# Substitutions in an antibody Fv against a bacterial plasmid stabilization protein

The target was a bacterial plasmid stabilization protein: MRIRYTREAIQDLQRLRAFIAQHDPQAAARAATDLVRRIEALAAHPRLGRPVEQAPAPDVLRDLITPHHVIRYLLHDDTLHILRLWHQRENLPGGI

The starting Fv, numbered sequentially along each chain, was: VH: QITLKESGPTLVKPTQTLTLTCTVSGFSLTSFAVHWIRQPPGKALEWLGVIIWEGYPFYNAAFMSRLTITKDNSKNQVVLTMNNMDPVDTATYYCARPAVGGHYFAYWGQGTLVTVSS VL: DIQMTQSPSSLSASVGDRVTITCKASQDIRKYLAWYQQKPGKAPKLLIYDASTRQTGVPDRFSGSGYGTDFTFTISSLQPEDIATYFCQQYRSISRTFGQGTKLEIK

Structure prediction before any mutation:
């Protein structure tokens, strides 16, 4: 599957990396690499994440839960859209 | 009470751009997708596109090159823009919202007839 | 896109008759099919969702069945107020598609 990032997802990645780098720049680089690797794995296994109820169609909006982060993505027309990323302890829109 | 209402011009000339506004009440655009559907007189309904609560749009491939859906969550408005209108685009245009926990359209606007003619 | 083929395109029946309308999907849509009623000049009204579940407030004479690609909508005893166009709609995919409709008239 093709992978496309929304602008919000790119901003989320930058924010997460910057937050970690404030205290440990090498941990920030490792976390970013791990997130990208996990996102690339979704292209091969697009249904790894769990479904989110308020999807525009059945089973297309999903959350991949990692040890520290959540990746919200949507499946449409052979494209995996990365919509949002956040740390598990954050309160983002749709998380409340 | 959940409502959706379409507003905009009823007459558009060929080649002009159509802009329609769906004004919603009784729910938040941050929580629900809104769809646009049209119906040419005497013909089947055609799905045009959706904007999901995250703000990301998806379009019918047949209209994708000339269709834009945007929203303003604070104004409770979803906006359809369709470029290069043609007489075959004459239709009643609806906005609709899915049911809670579902994907079928439980709530429809009353529709607005848009006529495209010289 | 998933094509929805509906039959018949029109139907004339008497009050009290059993009416049956079919809808076929070009690929497996599982249960993700809705039936709508539309009266002239009005927006569609949801009758049936998930192939067989009646929407709240819809009379018992309306029913639906099917799974996968073949679906049936039935009015068990036609009433005068049931004059309308009926159509199916798949929501298995983001790109929704509708049947072309069945225009129901009373003799």
């Amino acid at each position: 599957m093709r992978i496309r990032y929304t602008r919000e997802a790119i901003q989320d990645l930058q924010r997460l990396r910057a937050f970690i780098a404030q205290h440990d720049p090498q941990a920030a680089a490792r976390a970013a690499t791990d997130l990208v690797r996990r996102i690339e794995a979704l292209a091969a296994h697009p249904r790894l994440g769990r479904p989110v109820e308020q999807a525009p169609a059945p089973d297309v909006l999903r959350d991949l839960i990692t040890p520290h982060h959540v990746i919200r993505y949507l499946l449409h027309d052979d494209t995996l859209h990365i919509l949002r990323l956040w740390h598990q302890r954050e309160n983002l829109p749709g998380g409340i | 009470q959940i409502t959706l209402k379409e507003s905009g011009p009823t007459l558009v000339k060929p080649t002009q751009t159509l802009t329609l506004t769906c004004t919603v009440s009784g729910f938040s655009l941050t929580s629900f997708a809104v769809h646009w559907i049209r119906q040419p007189p005497g013909k089947a309904l055609e799905w045009l596109g959706v904007i999901i609560w995250e703000g990301y749009p998806f379009y019918n491939a047949a209209f994708m090159s000339r269709l834009t859906i945007t929203k303003d969550n604070s104004k409770n408005q979803v906006v359809l823009t369709m470029n290069n209108m043609d007489p075959v685009d004459t239709a009643t245009y609806y906005c609709a919202r899915p049911a809670v926990g579902g994907h079928y359209f439980a709530y429809w606007g009353q529709g607005t007839l848009v006529t495209v003619s010289s | 896109d998933i094509q929805m083929t509906q039959s018949p395109s029109s139907l004339s029946a008497s009050v009290g008759d059993r009416v049956t309308i079919t809808c076929k999907a070009s690929q497996d849509i599982r249960k993700y099919l809705a039936w709508y009623q539309q009266k002239p000049g009005k927006a569609p009204k949801l009758l049936i969702y998930d192939a067989s579940t009646r929407q709240t407030g819809v009379p018992d004479r309306f029913s639906g069945s099917g799974y996968g690609t073949d679906f049936t909508f039935t009015i068990s005893s036609l009433q005068p107020e049931d004059i309308a166009t009926y159509f199916c709609q798949q929501y298995r995919s983001i790109s929704r598609t509708f049947g072309q409709g069945t225009k129901l008239e009373i003799k």

All structures and changes in binding were predicted by computation, and none was measured in the laboratory.

## 1. Heavy I52W/F58N

Both substitutions lay in CDR-H2. Heavy Ile52 rested against target Pro56 in a loop, and heavy Phe58 covered the target's strand residues Leu74, His76 and His81. The predicted verdict was a large loss against the starting design, which remained the current lead. The variant could not be placed reliably on the target. Tryptophan may have crowded the proline, or asparagine may have given up too much nonpolar surface.

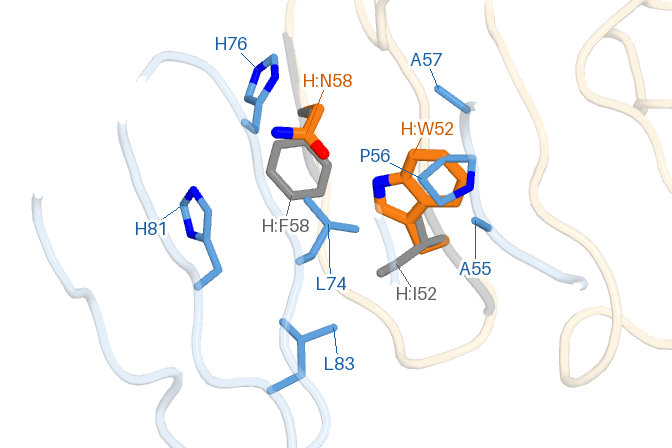
Heavy I52W/F58N laid onto the earlier pose near target Pro56, Leu74, His76 and His81, with old side chains gray, new ones orange and target residues blue. Each close-up shows one of several predicted models, with close polar atoms joined by dashes; only those that persist from model to model count as bonds in the text.

## 2. Heavy W53G/H103R

Heavy Trp53 in CDR-H2 hydrogen-bonded to the backbone of target Gln54 and touched target Leu61, Arg72 and Gly94. Heavy His103 in CDR-H3 hydrogen-bonded to the backbone of target Ala55 and lay along target Ala55, Ala57 and Pro58. The predicted affinity trailed that of the current lead. No dependable binding geometry emerged, and the removal of either ring could have been responsible.

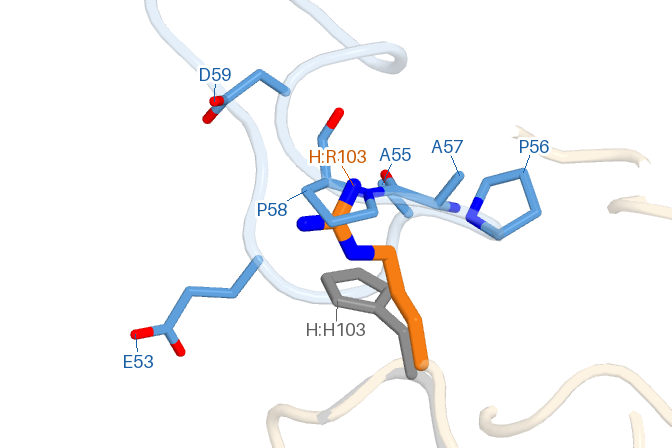
Heavy H103R laid onto the earlier pose beside target Ala55, Ala57 and Pro58.

## 3. Heavy H35V/F58Y

Heavy His35 in CDR-H1 had no consistent target contact, whereas heavy Phe58 met target Leu74, His76 and His81. The modelled grip loosened greatly, and the variant's position was uncertain. Valine may have altered the support beneath the binding loops, or the added hydroxyl may have fitted poorly against the strands.

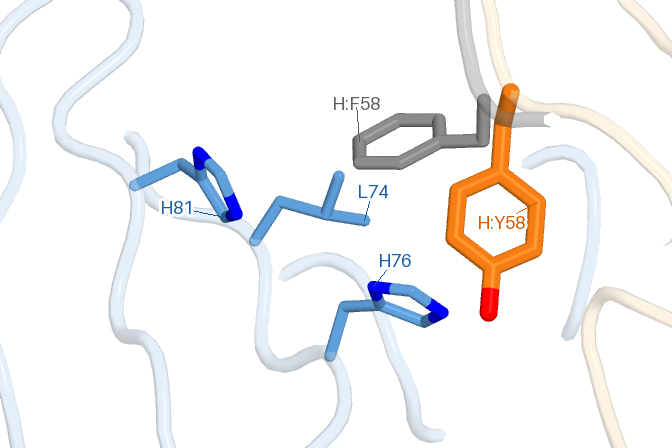
Heavy F58Y with target Leu74, His76 and His81.

## 4. Heavy E54F/F58L

Heavy Glu54 in CDR-H2 formed a salt bridge with target Arg72, and heavy Phe58 lay against the strands. The variant was predicted to bind more avidly than the starting design and became the current lead.

Heavy Phe54 contacted target Leu61, Leu83 and Ile96, while heavy Leu58 spanned target Pro56 and Leu74. Heavy Tyr56 lost both its hydrogen bond and its packing with target His81. The new nonpolar contacts may have outweighed the lost polar ones, since an exposed salt bridge competes with water and often contributes little. Neither substitution could be credited alone.

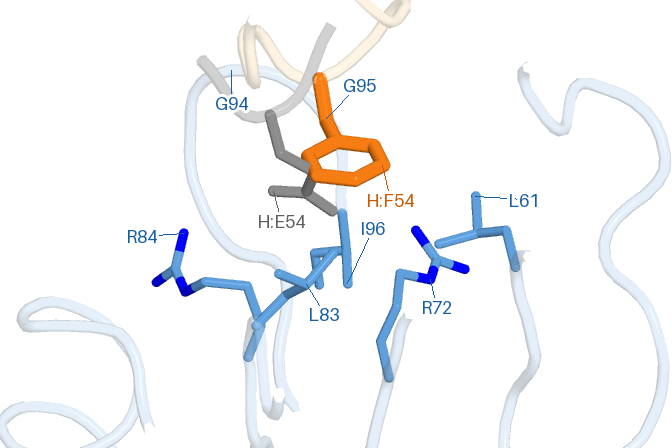
Heavy E54F with target Leu61, Arg72, Leu83 and Ile96.

## 5. Heavy F54M

Methionine replaced heavy Phe54, whose ring touched target Leu61, Leu83 and Ile96. The resulting sequence was computed to bind more tightly and took over as the current lead. Heavy Met54 kept the contact with target Leu83 and settled against target Arg72 and Arg84. Arginine has a nonpolar stem beneath its charged tip, and a flexible methionine probably followed this surface better than a rigid ring did.

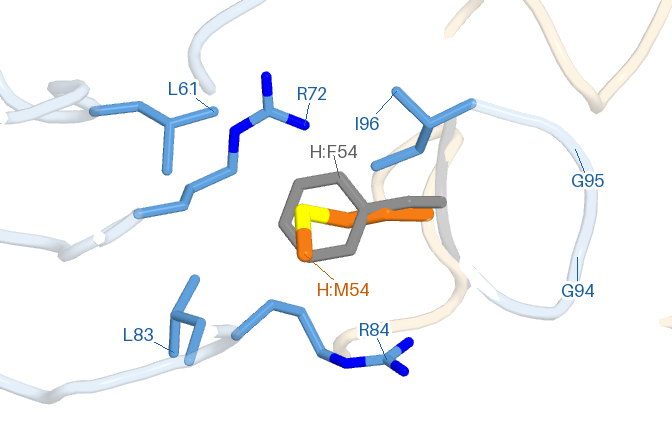
Heavy F54M with target Leu61, Arg72, Leu83, Arg84 and Ile96.

## 6. Heavy W53Y/light I94M

In the current lead, heavy Trp53 lay against target Val52, Gln54 and Leu61. Light Ile94 in CDR-L3 touched target Pro56, Ala57, Val60 and His76. The substitutions weakened predicted binding.

Heavy Tyr53 instead hydrogen-bonded to target Arg72 and touched target Ile96, while light Met94 exchanged target Val60 for Leu74. Heavy Met54 also lost target Arg72, and heavy Leu58 lost target Pro56. The new hydrogen bond apparently did not repay the disturbed packing.

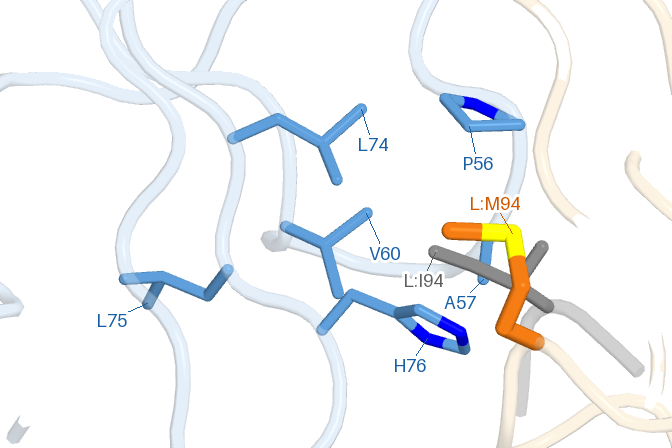
Light I94M with target Pro56, Ala57, Val60, Leu74 and His76.

## 7. Heavy H103F/light Y32V

Heavy His103 hydrogen-bonded to the target loop at Ala55, and both it and light Tyr32 in CDR-L1 touched target Pro58. The computed verdict was a large loss, with no trustworthy placement of the Fv. Phenylalanine could not supply the hydrogen bond, and valine removed an aromatic face from the proline, so either change may have mattered.

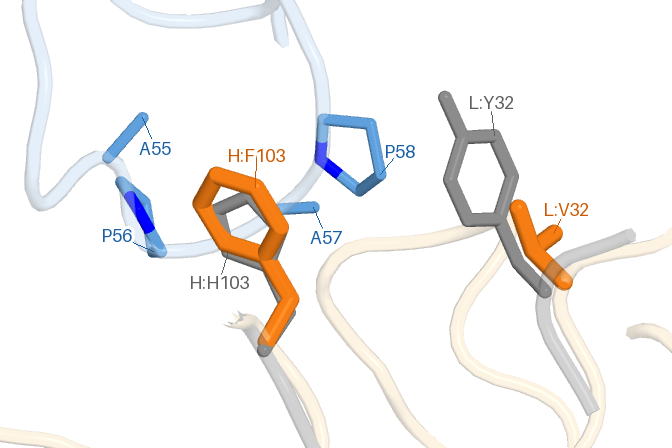
Heavy H103F/light Y32V laid onto the earlier pose along target Ala55 to Pro58.

## 8. Light R92F/R96E

In CDR-L3, light Arg92 sat near the like charge of target Arg47, and light Arg96 hydrogen-bonded to the backbone of target Pro56. The expected affinity fell far below that of the current lead, and the complex was poorly defined. Glutamate cannot replace arginine as a donor to a backbone carbonyl, but this pair did not reveal how much that mattered.

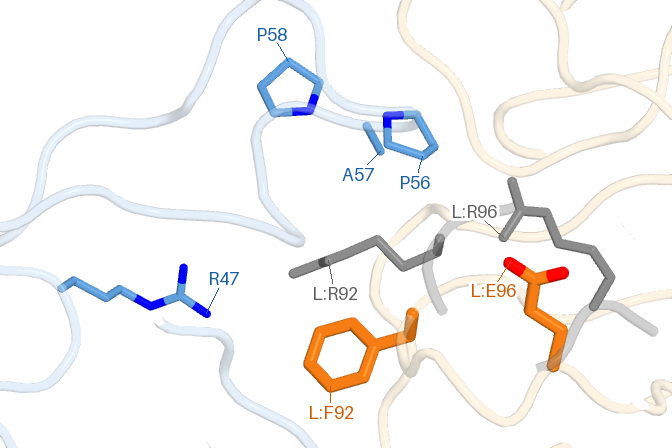
Light R92F/R96E with target Arg47, Pro56, Ala57 and Pro58.

## 9. Heavy M54D

Aspartate replaced heavy Met54, which rested on target Arg72, Leu83 and Arg84. The predicted grip loosened sharply, leaving no reliable geometry to inspect. Although the neighboring arginines offered opposite charge, a short carboxylate is costly to strip of water and covers leucine poorly. Together with the glutamate, phenylalanine and methionine results, this suggested that nonpolar packing mattered more here than charge pairing.

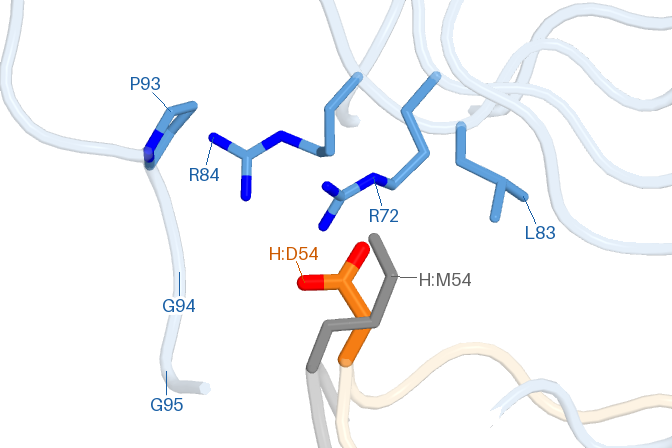
Heavy M54D with target Arg72, Leu83 and Arg84.

## 10. Heavy S31E/Y56W

Heavy Ser31 in CDR-H1 grazed target Gln54, and heavy Tyr56 in CDR-H2 contacted target Thr6, Leu74 and Leu83. The variant was expected to bind far less avidly than the current lead. Heavy Glu31 still only brushed the glutamine, while heavy Trp56 retained target Thr6 and Leu83 but lost Leu74. These modest changes did not explain so large a decline.

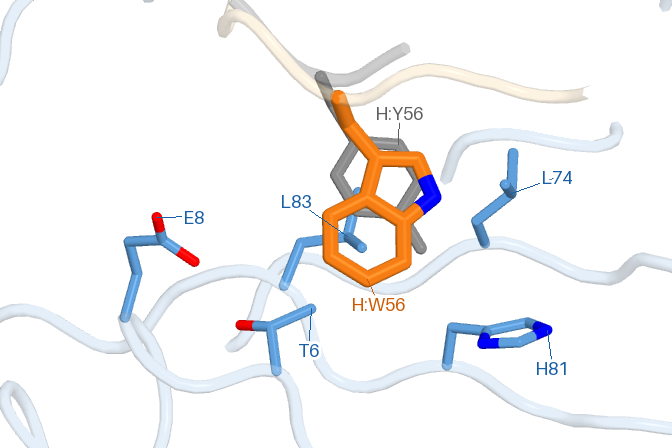
Heavy Y56W with target Thr6, Leu74, His81 and Leu83.

## 11. Heavy G101N/light Y32L

Heavy Gly101 in CDR-H3 made marginal contact with target Gln54, and light Tyr32 leaned on target Pro58. The sequence containing both substitutions was modelled to bind much more loosely. The Fv adopted a different pose, in which heavy Asn101 had no stable partner and light Leu32 just reached target Asp77. The original arrangement may have needed the glycine's flexibility, the tyrosine's ring or both.

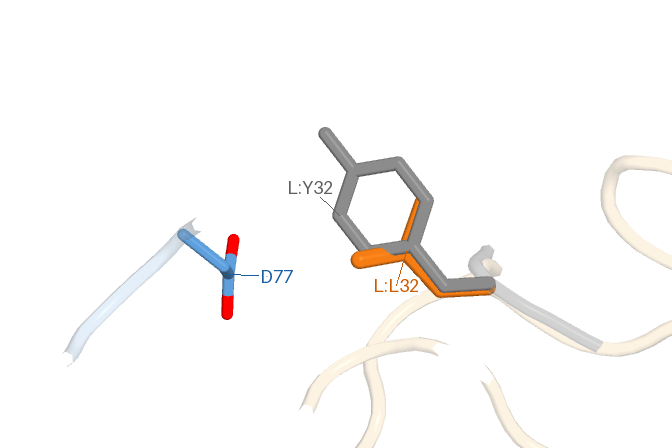
Light Y32L near target Asp77, with the old binder laid onto the variant's pose.

## 12. Light R92F

Light Arg92, near target Arg47, was now replaced on its own. The substitution greatly weakened predicted binding, and no convincing pose was obtained. It was therefore enough to cause a large loss without light R96E. The contacts offered no explanation, since removing a like charge should have eased repulsion, although a bulky nonpolar ring may have suited this site poorly.

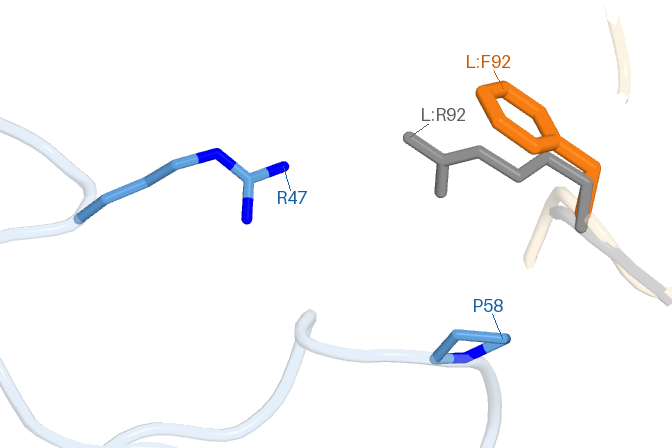
Light R92F laid onto the earlier pose near target Arg47 and Pro58.

## 13. Heavy W53E/light R30K

Heavy Trp53 covered target Val52, Gln54 and Leu61, while light Arg30 in CDR-L1 only skimmed target Asp59 in the current lead. The predicted verdict was a loss.

Neither new residue held a contact with the target. Heavy Tyr56 regained packing with target His81, and light Arg92 hydrogen-bonded to the backbone of target Pro58. However, heavy Met54 lost target Arg72 and heavy Leu58 lost target Pro56, just as in variant 6. This repetition suggested that the tryptophan helped to seat its CDR-H2 neighbors.

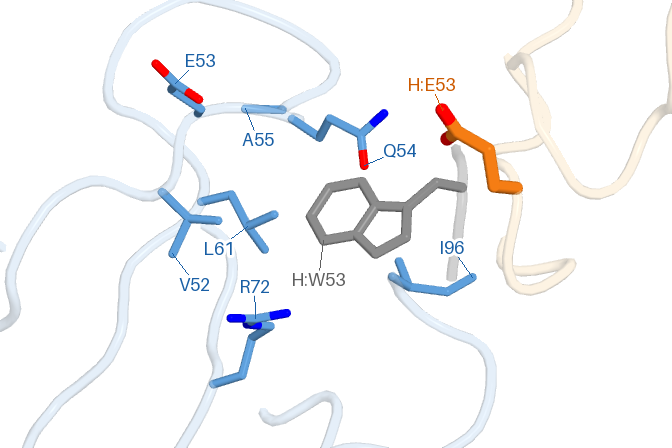
Heavy W53E with target Val52, Gln54, Leu61 and Arg72.

## 14. Heavy A33N/light R92K

Heavy Ala33 in CDR-H1 had no regular target partner, and light Arg92 lay close to target Arg47. The predicted affinity exceeded that of the current lead, and both substitutions were carried forward.

Heavy Asn33 hydrogen-bonded to the backbone of target Gln54, while light Lys92 lightly touched target Ala57 and Pro58. The amide may have added an anchor on the loop, and lysine may have reduced repulsion while keeping the charge that phenylalanine lacked. Their contributions were not separated.

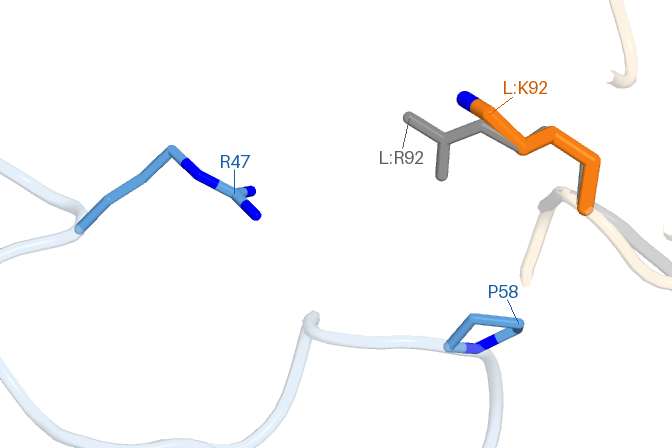
Light R92K with target Arg47 and Pro58.

## 15. Heavy H103Y

Heavy His103 lay along target Ala55, Ala57 and Pro58 and hydrogen-bonded to the Ala55 backbone. With tyrosine, the modelled grip neither tightened nor loosened appreciably, so the current lead was retained. Heavy Tyr103 preserved the packing without the hydrogen bond, while heavy Trp53 gained one to the backbone of target Gln54. Either ring packing largely sufficed, or the new bond compensated.

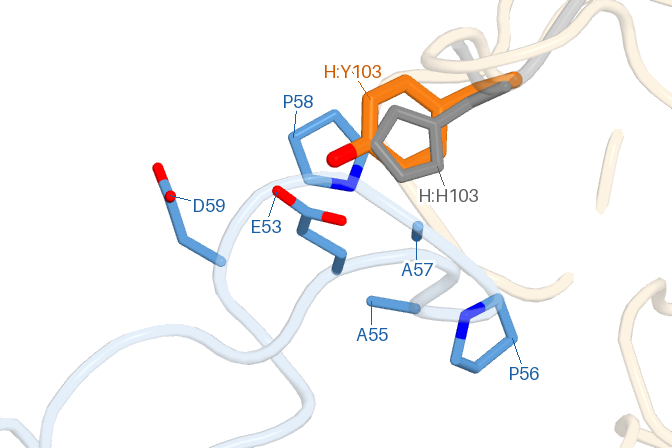
Heavy H103Y with target Ala55, Ala57 and Pro58.

## 16. Heavy S31T

Threonine added a methyl group to heavy Ser31, which scarcely reached target Gln54. The variant was predicted to bind about as well as the current lead and was not adopted. Heavy Thr31 made the same glancing contact, consistent with a conservative change at the edge of the interface.

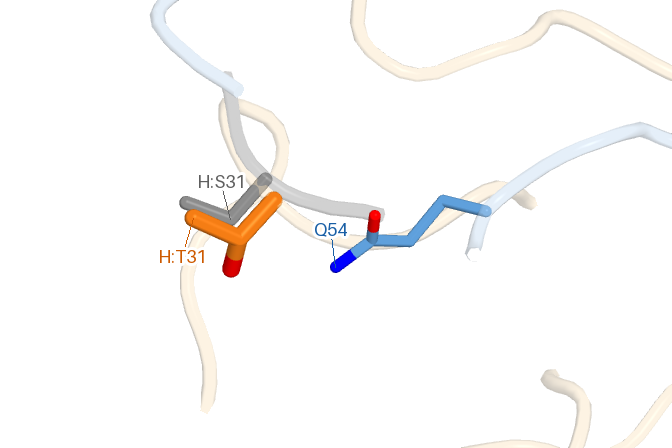
Heavy S31T beside target Gln54.

## 17. Heavy H103M

Methionine replaced heavy His103, with its backbone hydrogen bond and its packing along target Ala55, Ala57 and Pro58. This sequence was computed to bind far more loosely and could not be positioned with confidence. Since tyrosine was tolerated, the site probably favored a flat ring bearing a polar group. The arginine and phenylalanine variants agreed with that reading, although each carried a second substitution.

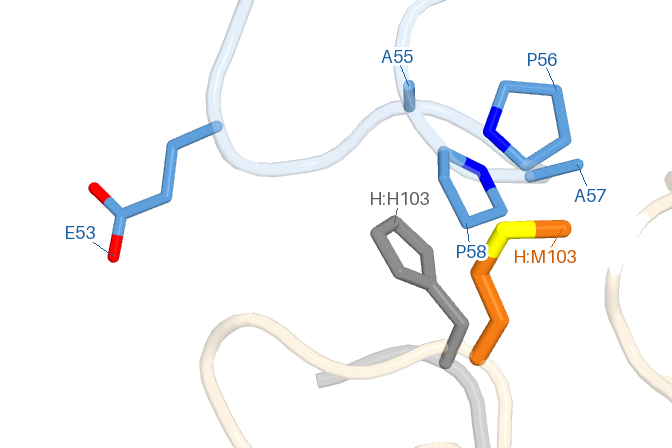
Heavy H103M laid onto the earlier pose beside target Ala55, Ala57 and Pro58.

## The best design and what the predictions favored

Variant 14 ranked best overall, with predicted binding far better than that of the start and a confidently modelled interface. It carried heavy A33N/E54M/F58L and light R92K.

Its sequence was: VH: QITLKESGPTLVKPTQTLTLTCTVSGFSLTSFNVHWIRQPPGKALEWLGVIIWMGYPLYNAAFMSRLTITKDNSKNQVVLTMNNMDPVDTATYYCARPAVGGHYFAYWGQGTLVTVSS VL: DIQMTQSPSSLSASVGDRVTITCKASQDIRKYLAWYQQKPGKAPKLLIYDASTRQTGVPDRFSGSGYGTDFTFTISSLQPEDIATYFCQQYKSISRTFGQGTKLEIK

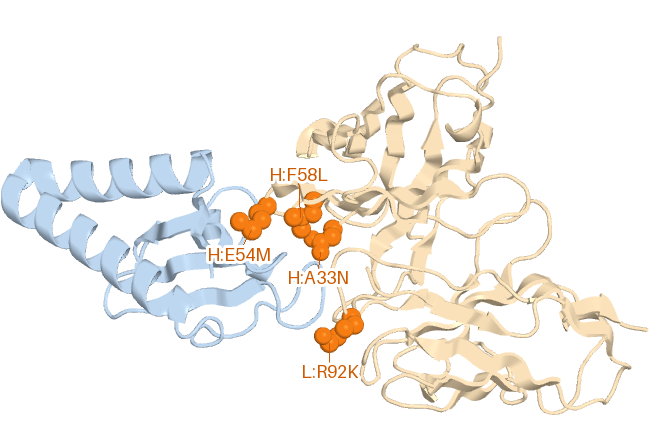
The whole final complex, with the target pale blue, the binder pale orange and side chains that differ from the start as orange spheres.

The predictions favored a binder that held the target loop from Gln54 to Pro58 by both backbone hydrogen bonds and close packing. Polar side chains at heavy Asn33, heavy His103 and light Arg96 supplied the bonds. The rings of heavy Trp53, heavy His103 and light Tyr32 supplied packing, together with the branched heavy Ile52 and light Ile94. Tyrosine served about as well as histidine at heavy 103.

On the target's strands, the predictions favored nonpolar coverage around Leu74 and Leu83, provided by heavy Met54, Tyr56 and Leu58. Flexible methionine was the best residue tried at heavy 54, despite the arginines nearby. Light 92 fared best with lysine or arginine, and heavy 31 accepted serine or threonine.

The clearest choices to avoid were aspartate at heavy 54, methionine at heavy 103 and phenylalanine at light 92, each of which caused a large predicted loss alone. Variants that replaced heavy Ile52, Trp53 or Tyr56, or light Tyr32, Ile94 or Arg96, were also disfavored, although that evidence came only from paired substitutions.